Side-chain substitutions in a minibinder against alpha-galactosidase

The target is alpha-galactosidase from Acrobeloides nanus.

Target sequence: MWLKSLLLLLVVLEYADSLNNGLASPCSQWGNSVLQMIDYFVANQDKLIPVQGPGFFHDPDMIIVGNNAITPDQARAQMSIWSIWSAPLIMSNDLRDLPPGHKEILLNKYVIAVDQDPLGIMGRMVVQKGNIMTFVKAMTPSYSFVLSDVGLNNTKGYNVIDLWAQKVVGTYLPSSTYTATVNATGVHFIKAIALA

Starting binder sequence: GRSRDDLDLVRYVYVLLIAGARLPYNAARRRHVVRSVRPAFEQLRRRSTSEEDRRVFRESLAILARSSSPAALQRVARKLDEVFGAGAALSP

The predicted pose of the binder on its target:
């Protein structure tokens, strides 16, 4: 029995205490492009979550990572929420000219992997306390092992083939870690061919 | 050759192409992806010191000039992964 992986995100959202004081108005890039969209998706998530998956992904509009109008903390917050939603990470700005700090946020492979999870399940807001929202997302389960731990000890290494994907994954040594994702009730099936 | 900045640009172009390919029912968003990646491909082509790499960027531009379909975006994304390891570099 394969256990589903669960991802937890705690995010602190900066809201204006009143939209009337102008500090974080709904017309700002943070208020308009991020906070209003988060409010809409959370308010409607019971209808949105069940229909999303491979073949159909909701589009909560473009990310504004790389825009000087938001802080790096705000950029990380948007990137985190869009990723837990498996939303398309489509930037509105010029790809060639990112401000310092935003490039690393945009290219964080661990965050992108959440967004691009093969199951594509939209994350759910489960608890809100003031400005703090907690999201959870079911992720494709993954499994890892070191080749030598399972008796694959050929010092010349192995070519590994993913049999159902019908492709070569790569070349591995006994000391290498092999990692695979496995869908719920699914299988990952490999052949390790010893090298001469 | 392949500077760190150029490889990072290729990696984000890959992310955008995959994101666009996930939107089969939003042609306007897919066209935005094509508009966004075109100047990045032109810069990558101009800066490349390898004729093989320049050919990949030139061919990618040609494909996207004809189509913004999910299949076209995915085809270009796969080519970037094959030649530059763009998808592999973004796997944890």
């Amino acid at each position: 029995m394969w256990l589903k992986s669960l991802l937890l995100l705690l995010v602190v959202l900066e809201y204006a205490d009143s939209l009337n004081n102008g500090l974080a108005s709904p017309c700002s890039q943070w208020g308009n492009s991020v906070l209003q969209m988060i409010d809409y998706f959370v308010a409607n998530q019971d209808k949105l979550i069940p229909v999303q998956g491979p073949g159909f992904f909701h589009d909560p509009d473009m990310i504004i990572v790389g825009n000087n109008a938001i802080t790096p903390d705000q950029a990380r917050a948007q990137m985190s929420i869009w990723s837990i939603w498996s939303a398309p990470l489509i930037m509105s700005n010029d790809l060639r000219d990112l401000p310092p700090g935003h490039k690393e946020i945009l290219l964080n492979k661990y965050v992108i992997a959440v967004d691009q999870d093969p199951l594509g399940i939209m994350g759910r807001m489960v608890v809100q306390k003031g400005n703090i929202m907690t999201f959870v997302k079911a992720m494709t389960p993954s499994y890892s092992f070191v080749l030598s731990d399972v008796g694959l000890n050929n010092t010349k290494g192995y070519n590994v083939i993913d049999l159902w994907a019908q492709k070569v994954v790569g070349t591995y040594l006994p000391s290498s870690t092999y990692t695979a994702t496995v869908n719920a009730t699914g299988v990952h099936f490999i052949k390790a061919i010893a090298l001469a | 050759g392949r500077s760190r900045d150029d490889l990072d640009l290729v990696r984000y172009v890959y992310v955008l192409l995959i994101a666009g390919a996930r939107l089969p029912y939003n042609a306007a968003r897919r066209r935005h992806v094509v508009r966004s990646v075109r100047p990045a491909f032109e810069q990558l082509r101009r800066r490349s010191t390898s004729e093989e790499d320049r050919r990949v960027f030139r061919e990618s531009l040609a494909i996207l000039a004809r189509s913004s379909s999910p299949a076209a975006l995915q085809r270009v994304a796969r080519k970037l992964d094959e030649v530059f390891g763009a998808g592999a570099a973004l796997s944890p």

Nothing here is measured: all structures and effects on binding are a model's predictions.

Problem. What does R29Y, in helix 2 of the starting binder, do?

Solution. It is predicted to be strongly deleterious. Binder Arg29 forms salt bridges with target Asp59 and Asp61 and lies against Met62 and Ile90. With tyrosine, the binder cannot be placed reliably, probably because an uncharged ring cannot replace a positive group beside two carboxylates.

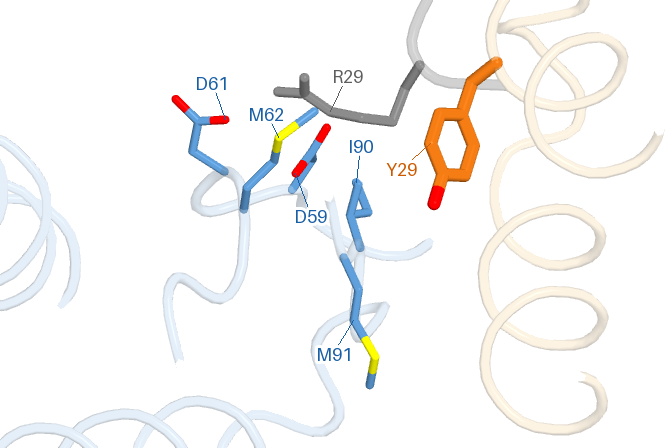
R29Y, with the old side chain gray, the new one orange, and target Asp59, Asp61, Met62 and Ile90 blue. Here and below, any dashes link polar atoms that lie close in one sampled model; only those that persist from model to model count as bonds in the text.

Problem. How do D8Y and Y12V fare together in helix 1?

Solution. The pair is predicted to be highly damaging. Binder Tyr8 still touches target Lys103 and Leu107 but lacks the aspartate's salt bridge to that lysine. Binder Tyr12 covers target Met91, Leu95, Leu106 and Leu107, whereas valine reaches only Leu95 and Leu107. Lost charge pairing, reduced nonpolar burial or both could be responsible.

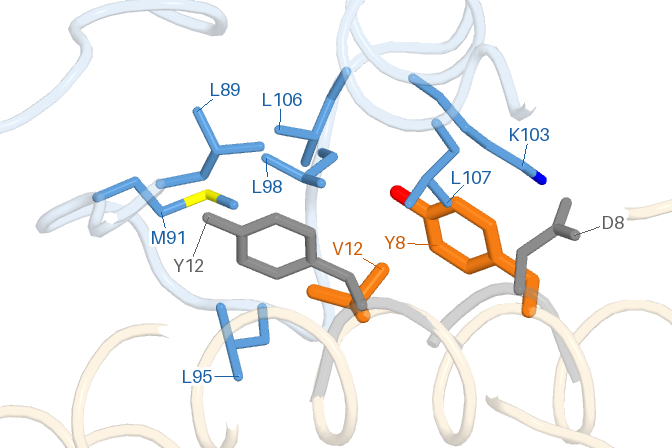
D8Y and Y12V beside target Met91, Leu95, Lys103, Leu106 and Leu107.

Problem. What follows from adding a hydroxyl in helix 1 with A19S?

Solution. This substitution is predicted to be neutral. Serine keeps alanine's contacts with target Pro88 and Ile90 and adds Leu89, hydrogen bonding to its backbone. The bond may only repay the cost of taking a hydroxyl out of water. The starting binder remains the parent sequence.

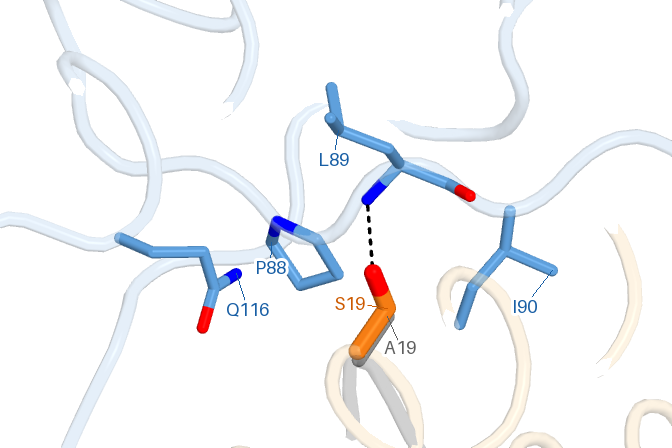
A19S beside target Pro88, Leu89 and Ile90.

Problem. Suppose helix 1 takes two amides, Y12N and V15Q. What happens?

Solution. The result is predicted to be severely deleterious. Binder Asn12 only grazes the nonpolar patch that tyrosine covers, and Gln15 keeps valine's contact with target Ile112 while losing Leu89. Polar amides seem poorly suited to this greasy surface, and a new salt bridge from binder Arg22 to target Asp115 does not make up the difference.

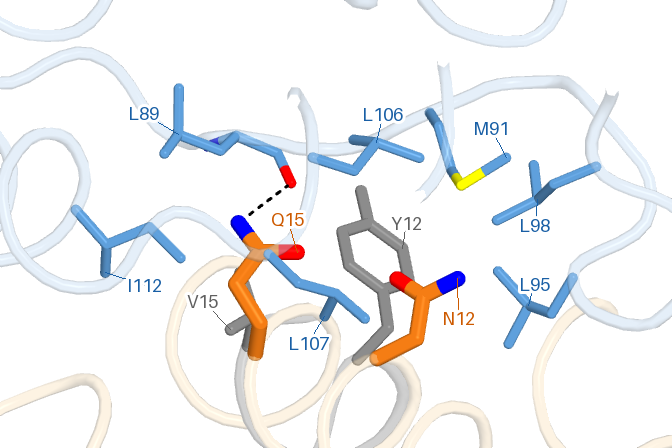
Y12N and V15Q near target Leu89, Met91, Leu95, Leu107 and Ile112.

Problem. What is the effect of R22Q, at the end of helix 1?

Solution. It is predicted to be very damaging. Binder Arg22 rests on target Phe57 and hydrogen bonds to the backbone of Asp115, while the variant has no dependable binding geometry. Glutamine can also donate hydrogen bonds, so arginine's reach or charge may be what matters.

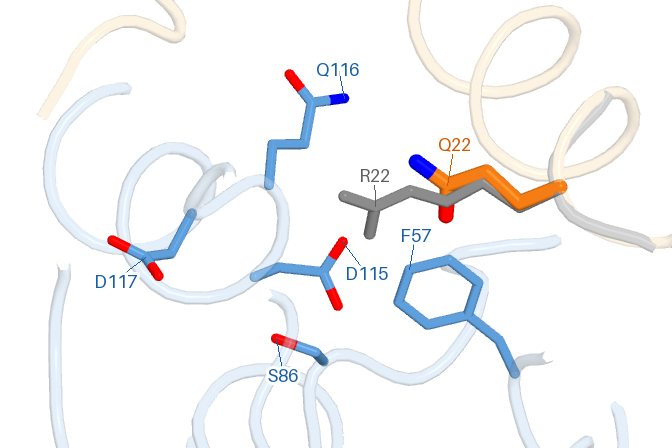
R22Q laid onto the parent's pose, near target Phe57 and Asp115.

Problem. How does the binder respond to H32V in helix 2 with L90E in helix 5?

Solution. Together they are predicted to be strongly deleterious. Binder His32 touches target Met62 and hydrogen bonds to the backbone of Met91, while binder Leu90 only brushes target Leu107, Lys109 and Ile112. The variant's placement is uncertain. Valine's side chain cannot make histidine's bond, a plausible cause, though the glutamate may contribute.

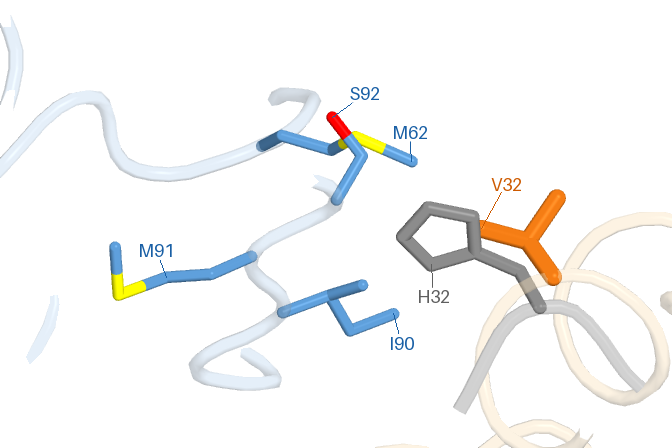
H32V beside target Met62, Ile90 and Met91.

Problem. What comes of placing opposite charges in helix 1 with V15E and G20R?

Solution. This variant is predicted to be highly damaging. In the parent sequence, Val15 meets target Leu89 and Ile112, and Gly20 lies at the edge of target Ile90. No convincing complex emerges after the change. Glutamate may be costly to bury, and arginine may lack room where glycine sits.

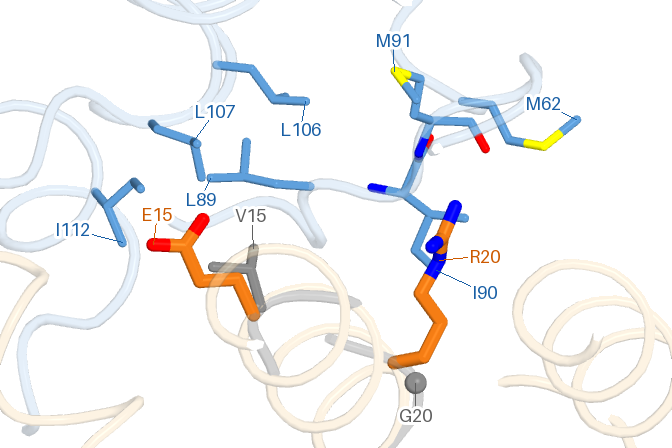
V15E and G20R laid onto the parent's pose, near target Leu89, Ile90 and Ile112.

Problem. How does a small polar side chain do at the end of helix 1, in R22S?

Solution. Serine is predicted to be severely damaging. As with glutamine, the binder finds no trustworthy position. Serine is presumably too short to reproduce arginine's contacts with target Phe57 and the Asp115 backbone, and the two variants suggest that polarity alone is insufficient here.

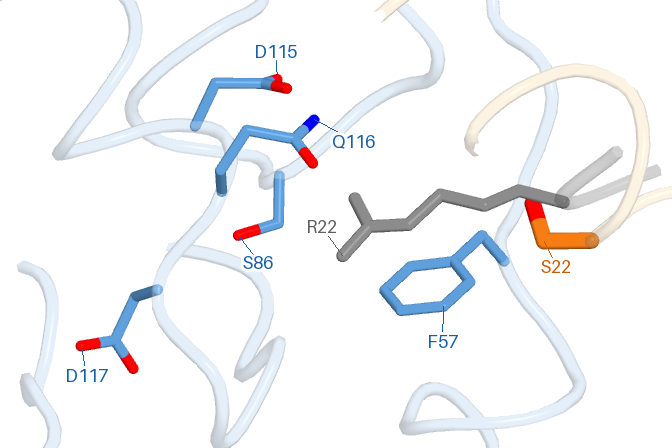
R22S near target Phe57, Ser86 and Asp115.

Problem. What happens when D8I in helix 1 accompanies R29N in helix 2?

Solution. The combination is predicted to be strongly deleterious, and its docking is unresolved. Neither new side chain can form the parent's salt bridges, from binder Asp8 to target Lys103 and from binder Arg29 to target Asp59 and Asp61. Given R29Y, losing the arginine may be enough, so the cost of D8I is unknown.

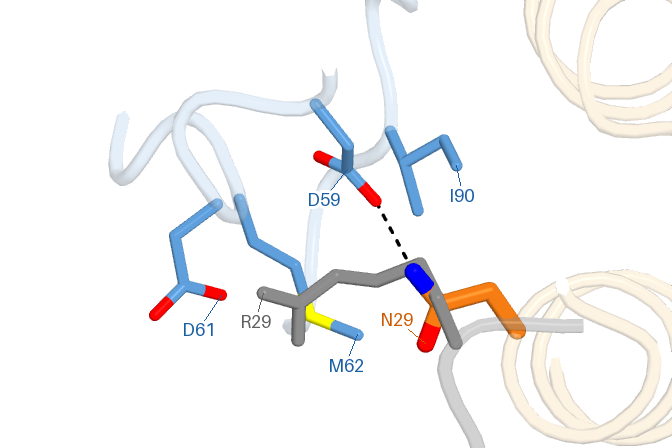
R29N beside target Asp59, Asp61, Met62 and Ile90.

Problem. What about Y12V with N26E, in the loop after helix 1?

Solution. These substitutions are predicted to be very damaging. Binder Tyr12 normally covers the patch around target Leu95, and binder Asn26 hydrogen bonds to target Asp59. The variant yields no reliable structure, but valine probably underfills the patch while glutamate brings a negative charge toward the aspartate.

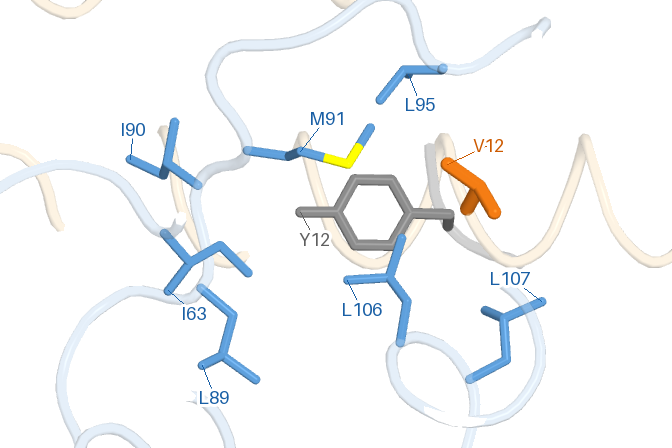
Y12V laid onto the parent's pose, near target Met91, Leu95, Leu106 and Leu107.

Problem. How do I18Y and A19S, neighbours in helix 1, act together?

Solution. The pair is predicted to be beneficial. Binder Ile18 scarcely reaches target Gln116, whereas the longer tyrosine lies against it. Binder Ser19 touches target Pro88 and Leu89 and again bonds to the Leu89 backbone. Elsewhere, binder Arg11 gains target Leu107 and Ile112, while binder Tyr12 loses target Leu106 and Leu107. Since A19S alone changes little, the gain appears to need Tyr18, either by itself or with the serine. Both substitutions enter the parent sequence.

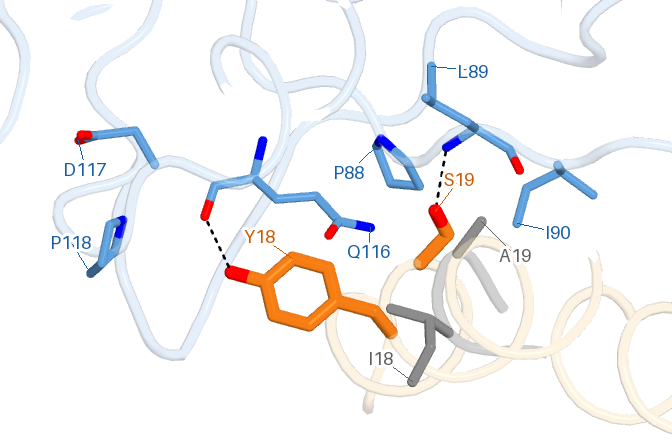
I18Y and A19S beside target Pro88, Leu89, Ile90 and Gln116.

Problem. What does P24L, in the loop after helix 1, do to this parent sequence?

Solution. It is predicted to be highly deleterious. Binder Pro24 only skims target Gly55, and leucine makes no consistent contact, yet the binder shifts. Its Arg11 loses a hydrogen bond to the target's Leu107 backbone, and its Tyr12 moves from target Met91 toward Leu98 and Lys103. Direct contacts at position 24 do not explain this; proline's rigidity may hold the loop in shape.

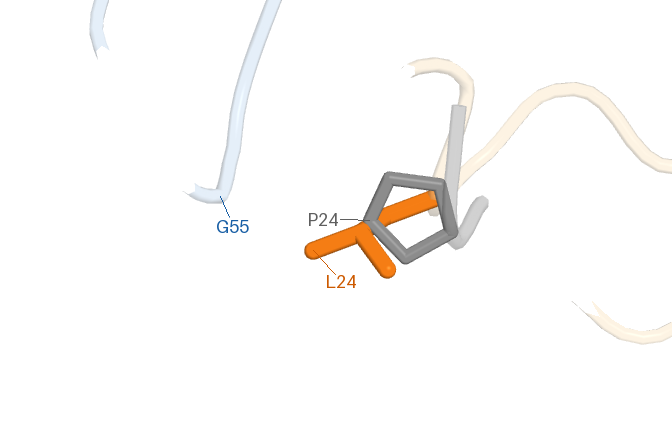
P24L near target Gly55.

Problem. What results from Y18P in helix 1 with L23A in the following loop?

Solution. The change is predicted to be severely damaging. Binder Pro18 largely gives up target Gln116. Binder Leu23 nestles against target Asp59, Pro88 and Ile90, whereas alanine retains only a faint touch on Asp59. Besides the lost packing, proline may distort the helix, since it lacks a backbone amide hydrogen.

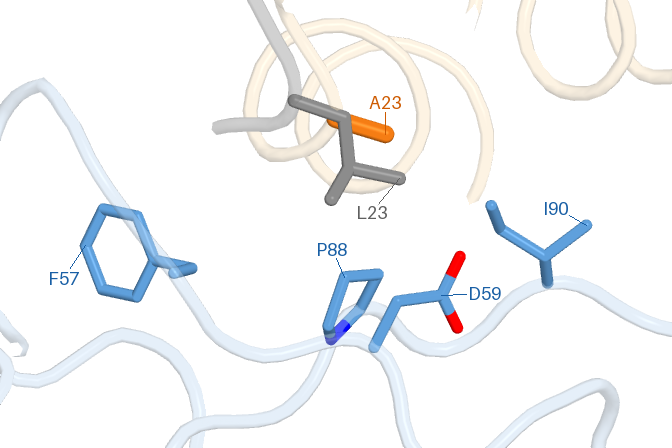
L23A beside target Asp59, Pro88 and Ile90.

Problem. And if those positions take Y18N and L23W?

Solution. This variant is predicted to be strongly deleterious. Binder Trp23 keeps leucine's partners and adds a hydrogen bond to the backbone of target Phe57, but binder Asn18 hardly reaches target Gln116. Binder Tyr12 also loses a bond to the target's Asn93 backbone. Removing the ring at 18, accommodating a bulky one at 23, or both may outweigh the added bond.

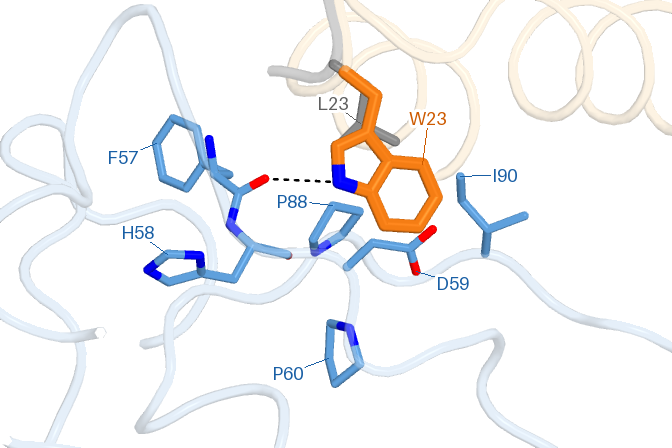
L23W beside target Phe57, Asp59, Pro88 and Ile90.

Problem. How does Y12Q in helix 1 fare alongside L23V in the loop?

Solution. The pair is predicted to be deleterious, though less severely than the preceding variant. In this parent sequence, Tyr12 contacts target Met91, Asn93 and Leu95 and bonds to the Asn93 backbone. Glutamine touches target Leu95 and Leu107 without that bond. Binder Val23 keeps target Asp59 and Pro88 but loses Ile90. Both substitutions plausibly bury less nonpolar surface.

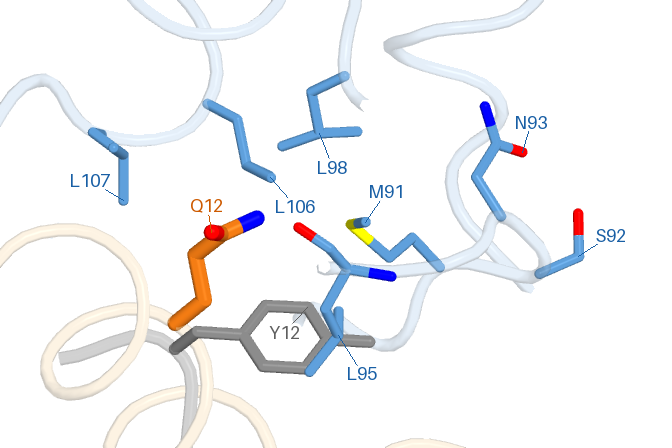
Y12Q near target Met91, Asn93, Leu95 and Leu107.

Problem. What is the effect of Y12L in helix 1?

Solution. Leucine is predicted to be advantageous. It gives up the hydrogen bond to target Asn93 but keeps Met91 and Leu95 and adds Leu98, Lys103, Leu106 and Leu107. The gain comes even though binder Arg11 loses target Leu107 and Ile112. A branched nonpolar side chain, longer than valine, seems to fit this leucine-rich patch better than a flat ring with a hydroxyl. Y12L joins the parent sequence.

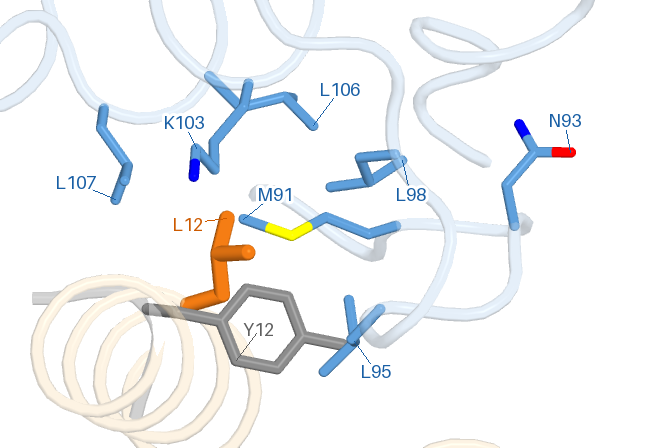
Y12L among target Met91, Leu95, Leu98, Lys103, Leu106 and Leu107.

Problem. What happens with L12Y in helix 1 and L23D in the loop?

Solution. Together they are predicted to be highly damaging. Binder Tyr12 keeps leucine's partners except target Met91. Binder Asp23 loses the packing on target Pro88 and Ile90 and sets its negative charge near target Asp59, which also loses its hydrogen bond from binder Asn26. Undoing Y12L probably explains part of the decline, with repulsion between the aspartates adding to it.

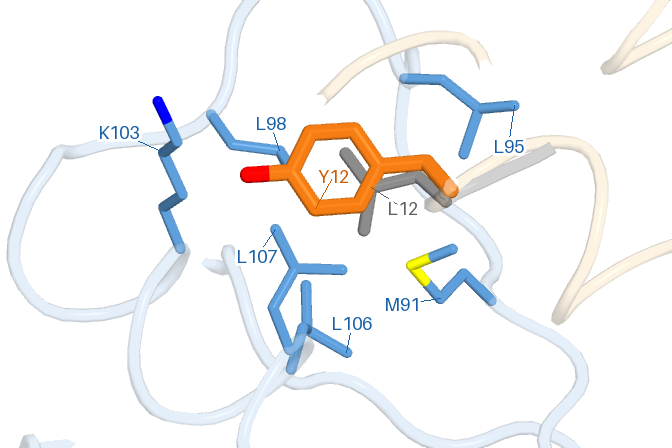
L12Y among target Met91, Leu95, Leu98, Leu106 and Leu107.

The best design overall carries Y12L, I18Y and A19S. Relative to the start, this combination is predicted to be strongly beneficial, and its interface is modelled with confidence.

Final binder sequence: GRSRDDLDLVRLVYVLLYSGARLPYNAARRRHVVRSVRPAFEQLRRRSTSEEDRRVFRESLAILARSSSPAALQRVARKLDEVFGAGAALSP

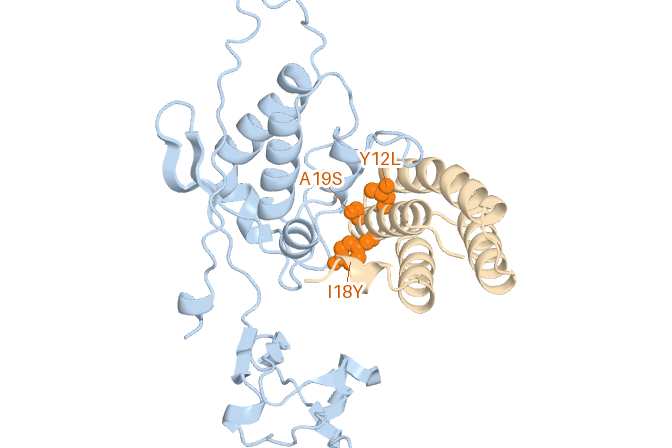
The final complex, with the target pale blue, the binder pale orange, and binder Leu12, Tyr18 and Ser19 as orange spheres.

What, then, does this target want from a binder? The predictions favor a nonpolar face on helix 1, with Leu12 in the patch formed by target Met91, Leu95, Leu98, Leu106 and Leu107, and Val15 against target Leu89. They also favor binder Tyr18 on target Gln116, accompanied by a small Ser19 that bonds to the target's Leu89 backbone.

Around that face, single substitutions support keeping binder Arg22 against target Phe57 and Asp115, binder Arg29 beside target Asp59 and Asp61, and Pro24 in the binder's loop. Evidence for binder Asp8, Val15, Leu23, Asn26 and His32 is less direct, because each changes only in pairs. It points to an acid near target Lys103, a medium nonpolar side chain on target Pro88 and Ile90, and hydrogen-bond partners for target Asp59 and the Met91 backbone.

The predictions disfavor variants with short or amide side chains at binder position 12, polar or charged ones at 15, proline within helix 1, or acids near target Asp59. They reward fit more consistently than an extra hydrogen bond.